The binder covered a mostly helical face of a tetratricopeptide repeat-containing protein from Streptomyces. Leucines, alanines and valines made up much of this surface, interspersed with polar side chains and several arginines.

Target sequence: MQLGRLDLAERTLRGALGQVALAEGQSFRRRGVVLANLAAIGVKRKDPEQVVAYGRQALHLAQESSSGYVVRRLQALRADFGGLAHDVRVAELDAEIDALSATHREG

The starting design was an 84-residue minibinder: DDNPVFIRAIRDLLRIFDEFAAEYAASTSPARRAHIREAMRIVYQANVDLANNVDPNNPDLRRVLREIRRNGRVYARAEAESRQ

Predicted structure:
Amino acid sequence: MQLGRLDLAERTLRGALGQVALAEGQSFRRRGVVLANLAAIGVKRKDPEQVVAYGRQALHLAQESSSGYVVRRLQALRADFGGLAHDVRVAELDAEIDALSATHREG
Amino acid sequence: DDNPVFIRAIRDLLRIFDEFAAEYAASTSPARRAHIREAMRIVYQANVDLANNVDPNNPDLRRVLREIRRNGRVYARAEAESRQ
């Protein structure tokens, strides 16, 4: 585990998230992308609470924005879940991302 | 290895910066332009911070650094123009 580096990345992304969120009404995709990266830090830390907290927010924004880009970022996140998918909350998130991805692939 | 997480985050922020820069170029409202410049500044600085924590030998670093530095020049130009 690399302490410090991931903490820096998280603080940096949370700062960017705050600024991106100030953009009125058109920030859903940008916020979703930053949240997906915060969830990816959780995956690297093997921290299911962080994965679910940021991942669910990103998923919600992907649904609200109909953003294919955010969906693809969330799909990429699933590839790295590994043993985290044993956590029931991560498994639920994984299934929700899969369902949303299928909708965006074919309509 | 944490480097891919950092590189991915940098690339996503580069895209966000480029979108803000385009919005800046299209905006005519001084208040809106000032708000976008601040967003550009924060995102640019975030990328500088992330890049400083990537392994110097990472094969993707040179390219993202070139793009980050280009964004720094775009931001600096926007700041200089705002003082006219």

All structures here were computed, and every statement about binding is a prediction drawn from a modeled interface, with nothing measured. Each variant was made from the best design so far, called the parent, and compared with it.

## Variant 1: position 20

Changing Phe20 to Tyr, in the binder's first helix, left predicted binding about the same. The starting design could not be placed reliably on the target, and adding a hydroxyl to this ring did not alter that, so there were no contacts to compare. The starting design remained the parent.

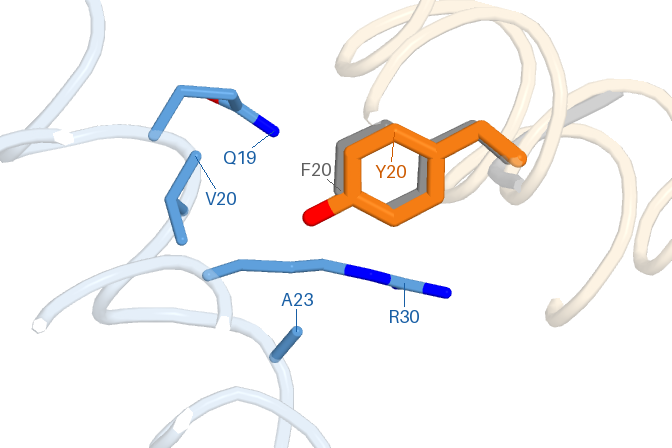
Phe20 to Tyr, with the old side chain in gray, the new one in orange, and target residues Gln19, Val20, Ala23 and Arg30 in blue. Here and below, any dashes link polar atoms that lie close in one sampled model; the description keeps to bonds found in a majority of the models.

## Variant 2: position 8

Arg8 to Gln, also in the first helix, was predicted to boost binding. The binder now took up a defined position, with its Gln8 against the target's Arg73. An arginine there would have brought like charges together, so the neutral amide probably relieved a repulsion. This variant became the parent.

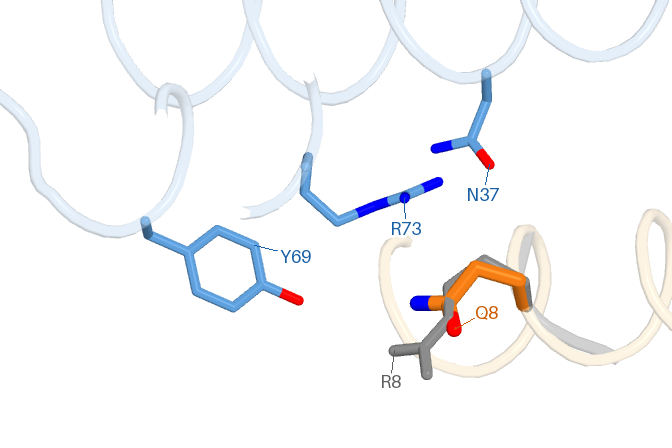
Arg8 to Gln, beside the target's Asn37, Tyr69 and Arg73.

## Variant 3: position 5

With Val5 changed to Phe, predicted binding was weaker. The valine, early in the first helix, had rested against the target's Lys44, whereas the variant had no dependable placement. A lysine's hydrocarbon stem can support a compact nonpolar neighbor, but a phenyl ring may have needed more room than the site offered.

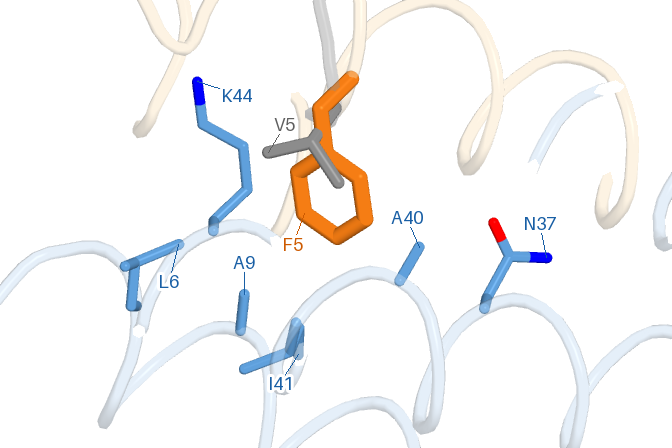
Val5 to Phe, among target residues including Leu6, Ala40, Ile41 and Lys44.

## Variant 4: position 2

Asp2 to Gly was predicted to diminish binding. In the parent, Asp2 lay against the target's Leu6 at the start of the first helix; with glycine, the binder's position became uncertain. Aspartate suits the beginning of a helix, while glycine is flexible and has no side chain, so the edit may have both removed a contact and frayed this end.

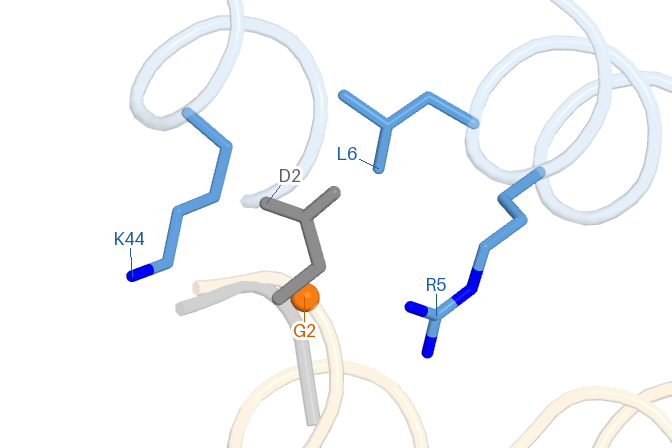
Asp2 to Gly, overlaid on the parent's pose near the target's Arg5, Leu6 and Lys44.

## Variant 5: positions 5 and 19

Combining Val5 to Leu with Glu19 to Tyr made predicted binding far weaker. These first-helix residues had held widely separated spots, Val5 touching the target's Lys44 and Glu19 forming salt bridges with its Arg29 and Arg30. No convincing complex remained afterward. Lost charge pairing and extra bulk at position 5 were both plausible causes, and this variant could not separate them.

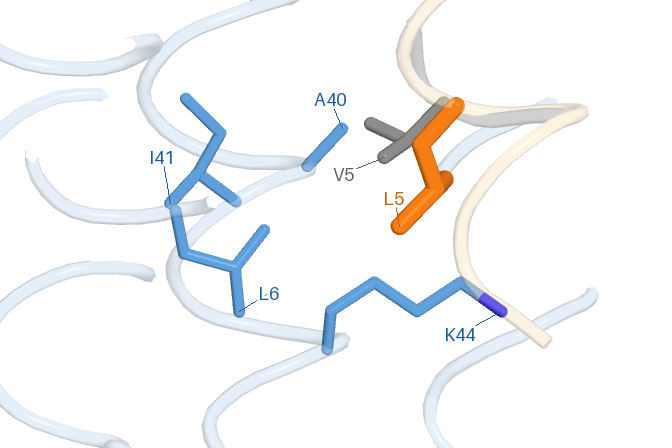
Val5 to Leu, superimposed on the parent's pose with the target's Leu6, Ala40, Ile41 and Lys44.

## Variant 6: position 50

Leu50 to Ala, in the second helix, was predicted to diminish binding sharply. The leucine had covered the target's Ala9 and Thr12, and without it the binder found no settled position. Those small target residues leave space for a larger nonpolar partner, and alanine's methyl group presumably fell short of filling it.

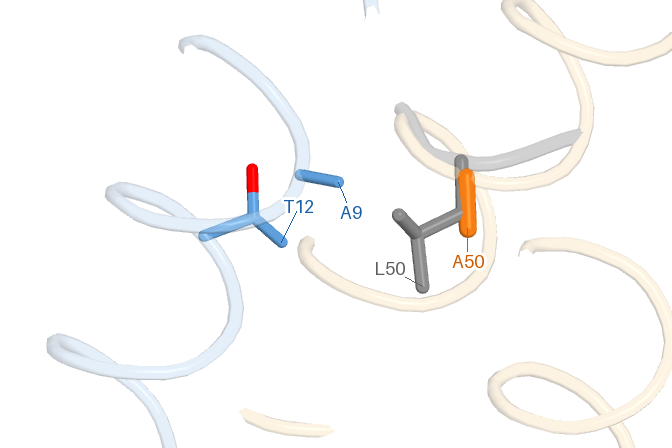
Leu50 to Ala, laid onto the parent's pose opposite the target's Ala9 and Thr12.

## Variant 7: position 13

Changing the binder's Leu13 to Tyr gave weaker predicted binding. From the first helix, the leucine had only grazed the target's Leu13, Ala16 and Val34, yet the larger residue left the docking uncertain. Light contact need not mean spare room: this nonpolar patch may have accommodated neither a rigid ring nor its hydroxyl.

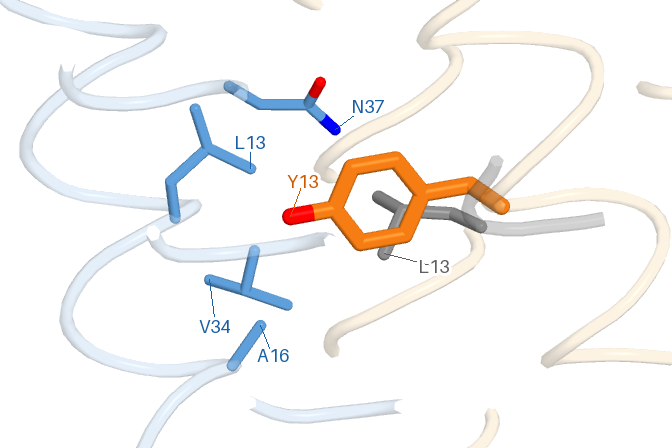
The binder's Leu13 to Tyr, facing the target's Leu13, Ala16, Val34 and Asn37.

## Variant 8: positions 8 and 49

Gln8 to Tyr together with Asp49 to Tyr left predicted binding essentially unchanged. Tyr8 leaned on the target's Arg73 as glutamine had. In the second helix, Tyr49 settled against the target's Thr12, where aspartate had only brushed that residue and Leu8.

Elsewhere, hydrogen bonds from the binder's Asp1 backbone to target Lys44 and from its Asn3 to target Arg5 disappeared, as did contact between its Asn53 and target Leu8. Gains and losses may have canceled, and neither edit was kept.

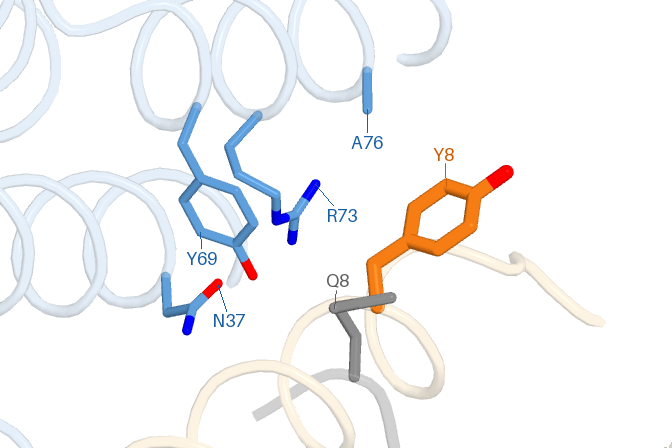
Gln8 to Tyr, with the target's Asn37, Tyr69, Arg73 and Ala76.

## Variant 9: position 19

After the edit of Glu19 to Trp, predicted binding was much weaker. The glutamate had paired with the target's Arg29 and Arg30, and the tryptophan variant could not be docked with confidence. Aromatic rings can stack on arginine, but here that seemed a poor substitute for negative charge, consistent with the earlier variant containing Tyr19.

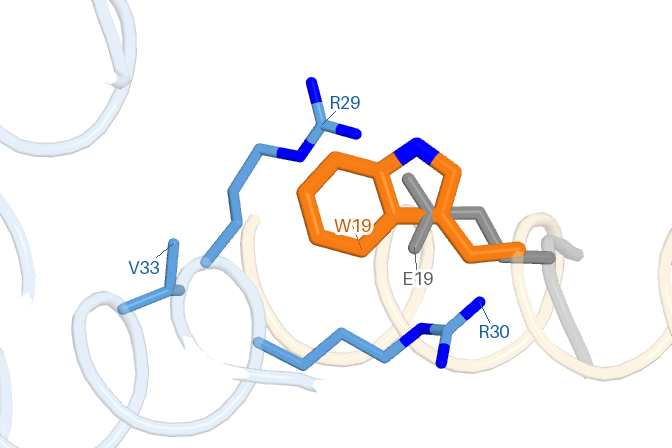
Glu19 to Trp, near the target's Arg29, Arg30 and Val33.

## Variant 10: positions 14 and 53

Leu14 to Ile and Asn53 to Leu were together predicted to boost binding greatly. Position 14, in the first helix, had no persistent target contact before or after. In the second helix, Asn53 had touched the target's Leu8 and made a backbone hydrogen bond to its Arg5; Leu53 instead nestled against target Arg5, Leu8 and Ala9.

The first helix adjusted too. Binder Phe6 met target Leu6, binder Ala9 met target Leu13, and binder Gln8 hydrogen-bonded to target Tyr69, while the binder's Asn3 and Arg15 let go of target Arg5 and Tyr69, respectively. Better nonpolar coverage by Leu53 was an attractive explanation, although an indirect effect of Ile14 could not be excluded. Both edits passed into the new parent.

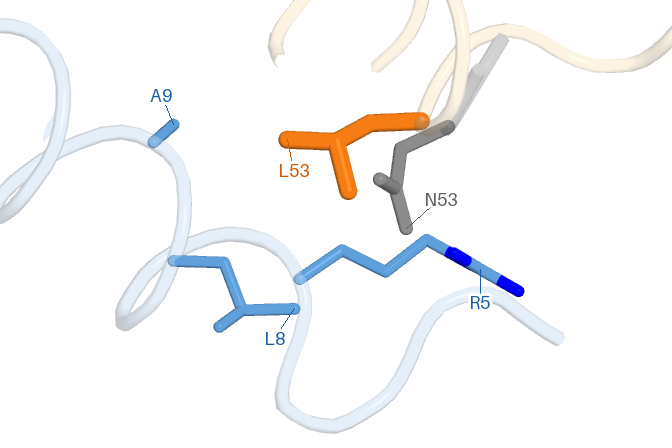
Asn53 to Leu, alongside the target's Arg5, Leu8 and Ala9.

## Variant 11: position 12

Asp12 to Glu made predicted binding far weaker. From the middle of the first helix, the aspartate had contacted the target's Val33 and Tyr69, hydrogen-bonded to its Asn37 and Tyr69, and formed a salt bridge with its Arg73. With glutamate, no reliable arrangement emerged. Since the charge was unchanged, the extra methylene probably pushed the carboxylate out of register with these partners.

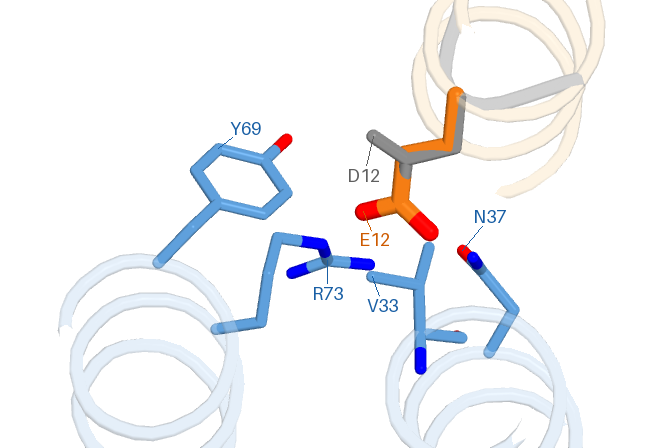
Asp12 to Glu, overlaid on the parent's pose among the target's Val33, Asn37, Tyr69 and Arg73.

## Variant 12: position 53

Leu53 to Ser was predicted to diminish binding substantially. Serine still touched the target's Arg5 and made a backbone hydrogen bond to it, but gave up leucine's contacts with target Leu8 and Ala9. Covering that nonpolar patch appeared to be worth much more than the hydrogen bond.

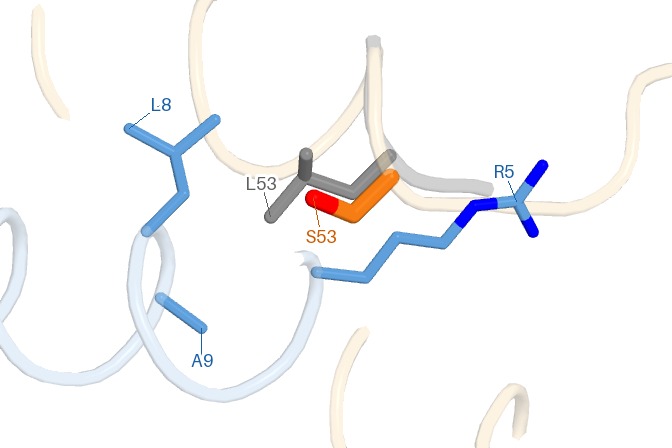
Leu53 to Ser, with the target's Arg5, Leu8 and Ala9.

## Variant 13: position 53

With Leu53 changed to Tyr, predicted binding was far weaker. Tyrosine retained the contacts with the target's Arg5, Leu8 and Ala9, adding a backbone hydrogen bond to that arginine and a hydrogen bond to target Thr12. Farther away, binder Arg15 regained contact with target Tyr69, but binder Gln8 lost its hydrogen bond to that residue and binder Phe20 parted from target Val20.

The local contacts did not explain so large a drop. Possibly the bigger ring shifted the way the whole binder sat.

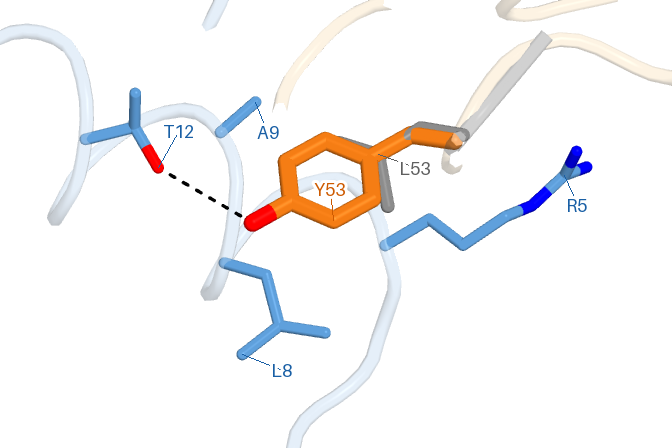
Leu53 to Tyr, beside the target's Arg5, Leu8, Ala9 and Thr12.

## Variant 14: position 42

Ile42 to Val, in the second helix, gave stronger predicted binding. Both side chains lay against the target's Gln19, but in the variant the binder's His35 gained a hydrogen bond to the backbone of target Leu22. Trimming a methyl group may have let this stretch of helix sit closer. Val42 was carried forward in the new parent.

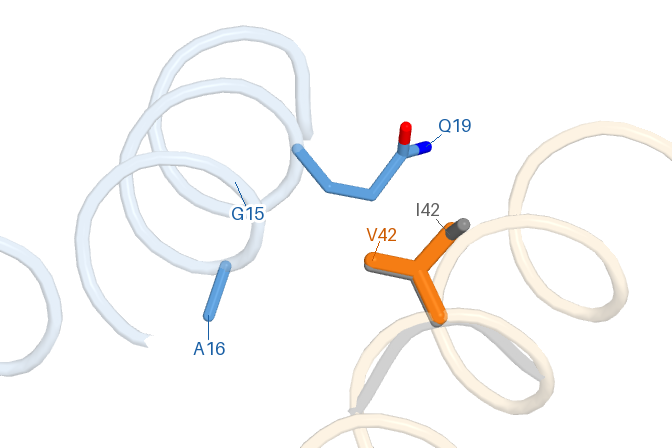
Ile42 to Val, opposite the target's Gly15, Ala16 and Gln19.

## Variant 15: position 49

Asp49 to Tyr, this time alone, had no clear effect on predicted binding. The ring made fuller contact with the target's Thr12, which aspartate had merely skimmed. As in variant 8, that brought no evident benefit, suggesting a tolerant position at the rim of the interface. The parent kept Asp49.

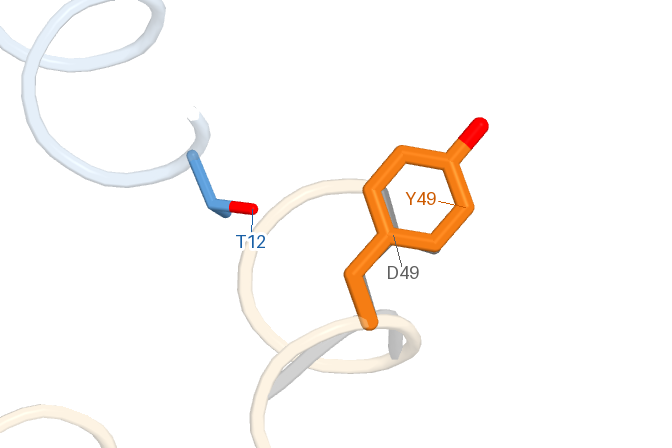
Asp49 to Tyr, next to the target's Thr12.

## Variant 16: positions 12 and 50

Pairing Asp12 to Glu with Leu50 to Met was predicted to diminish binding severely. Glu12 preserved the interactions with the target's Val33, Tyr69 and Arg73 but lacked the hydrogen bond to its Asn37. Met50 covered target Ala9 and Thr12 as leucine had, while the binder's His35 lost both its hydrogen bond and its packing with target Leu22. Glu12 had been very costly alone, making it the likelier cause, but methionine's share remained unknown.

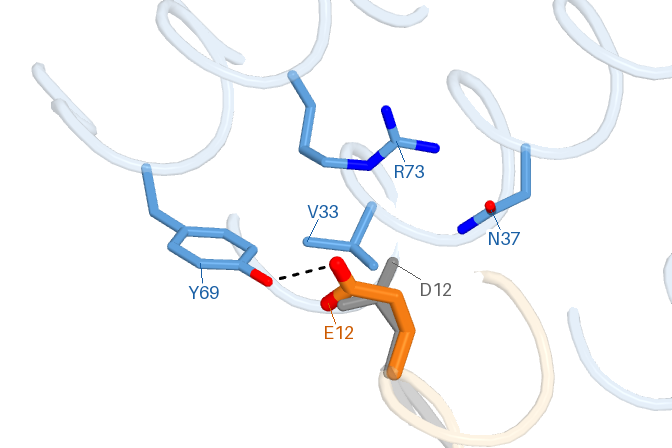
Asp12 to Glu, surrounded by the target's Val33, Asn37, Tyr69 and Arg73.

## Variant 17: positions 20 and 35

When Phe20 to Leu was combined with His35 to Asp, predicted binding was much weaker. The phenyl ring had spanned the target's Val20, Ala23 and Arg30, whereas leucine scarcely reached that arginine. His35 had held target Leu22 through packing and a hydrogen bond, and aspartate made no lasting contact.

The salt bridge from binder Arg32 to target Glu24 also vanished, although another formed between binder Asp55 and target Arg5 at the opposite end. The binder seemed to have loosened around the target's loop, but neither edit could be singled out.

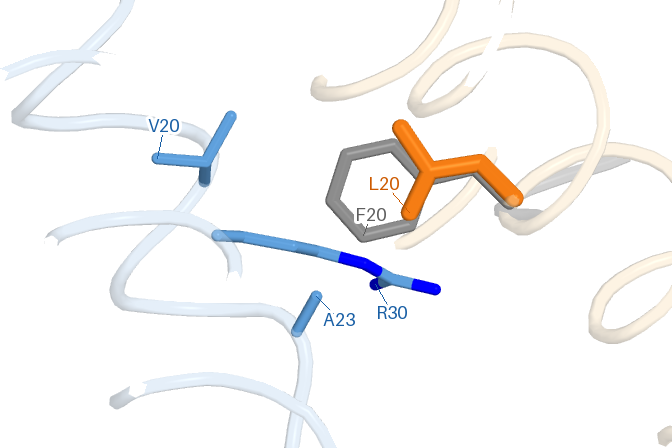
Phe20 to Leu, with the target's Val20, Ala23 and Arg30.

## The best design

Variant 14 ranked highest, with predicted binding far stronger than that of the starting design and a confidently modeled interface. It carried Arg8 to Gln, Leu14 to Ile, Ile42 to Val and Asn53 to Leu.

Final sequence: DDNPVFIQAIRDLIRIFDEFAAEYAASTSPARRAHIREAMRVVYQANVDLANLVDPNNPDLRRVLREIRRNGRVYARAEAESRQ

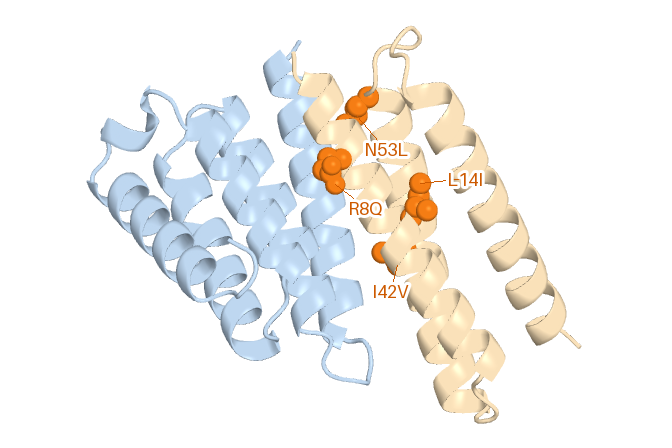
The whole final complex, with the target in pale blue, the binder in pale orange, and side chains that differ from the start as orange spheres.

## What this target wants from a binder

The predictions favored a first helix that met the target's arginines with well-placed acids. Binder position 12 called for aspartate, whose length apparently suited the target's Asn37, Tyr69 and Arg73, and position 19 for glutamate facing target Arg29 and Arg30. Position 8, beside target Arg73, did better with neutral glutamine than with arginine. Asp2, a compact Val5 and Leu13 were each preferred to the replacements tried in the binder.

Along the second helix, the models favored leucines at positions 50 and 53 over the target's Leu8, Ala9 and Thr12, and the smaller valine at 42 against target Gln19. The binder's Phe20 and His35, near the target's loop, were worth keeping as a pair, while position 49 accepted aspartate or tyrosine.

The predictions argued against positive charge at binder position 8, glycine at 2, a longer acid at 12, small side chains at 50 or 53, and aromatic rings at 5, 13, 19 or 53. Overall, they favored side chains matched to this surface in size and charge over those that simply added bulk or hydrogen bonds.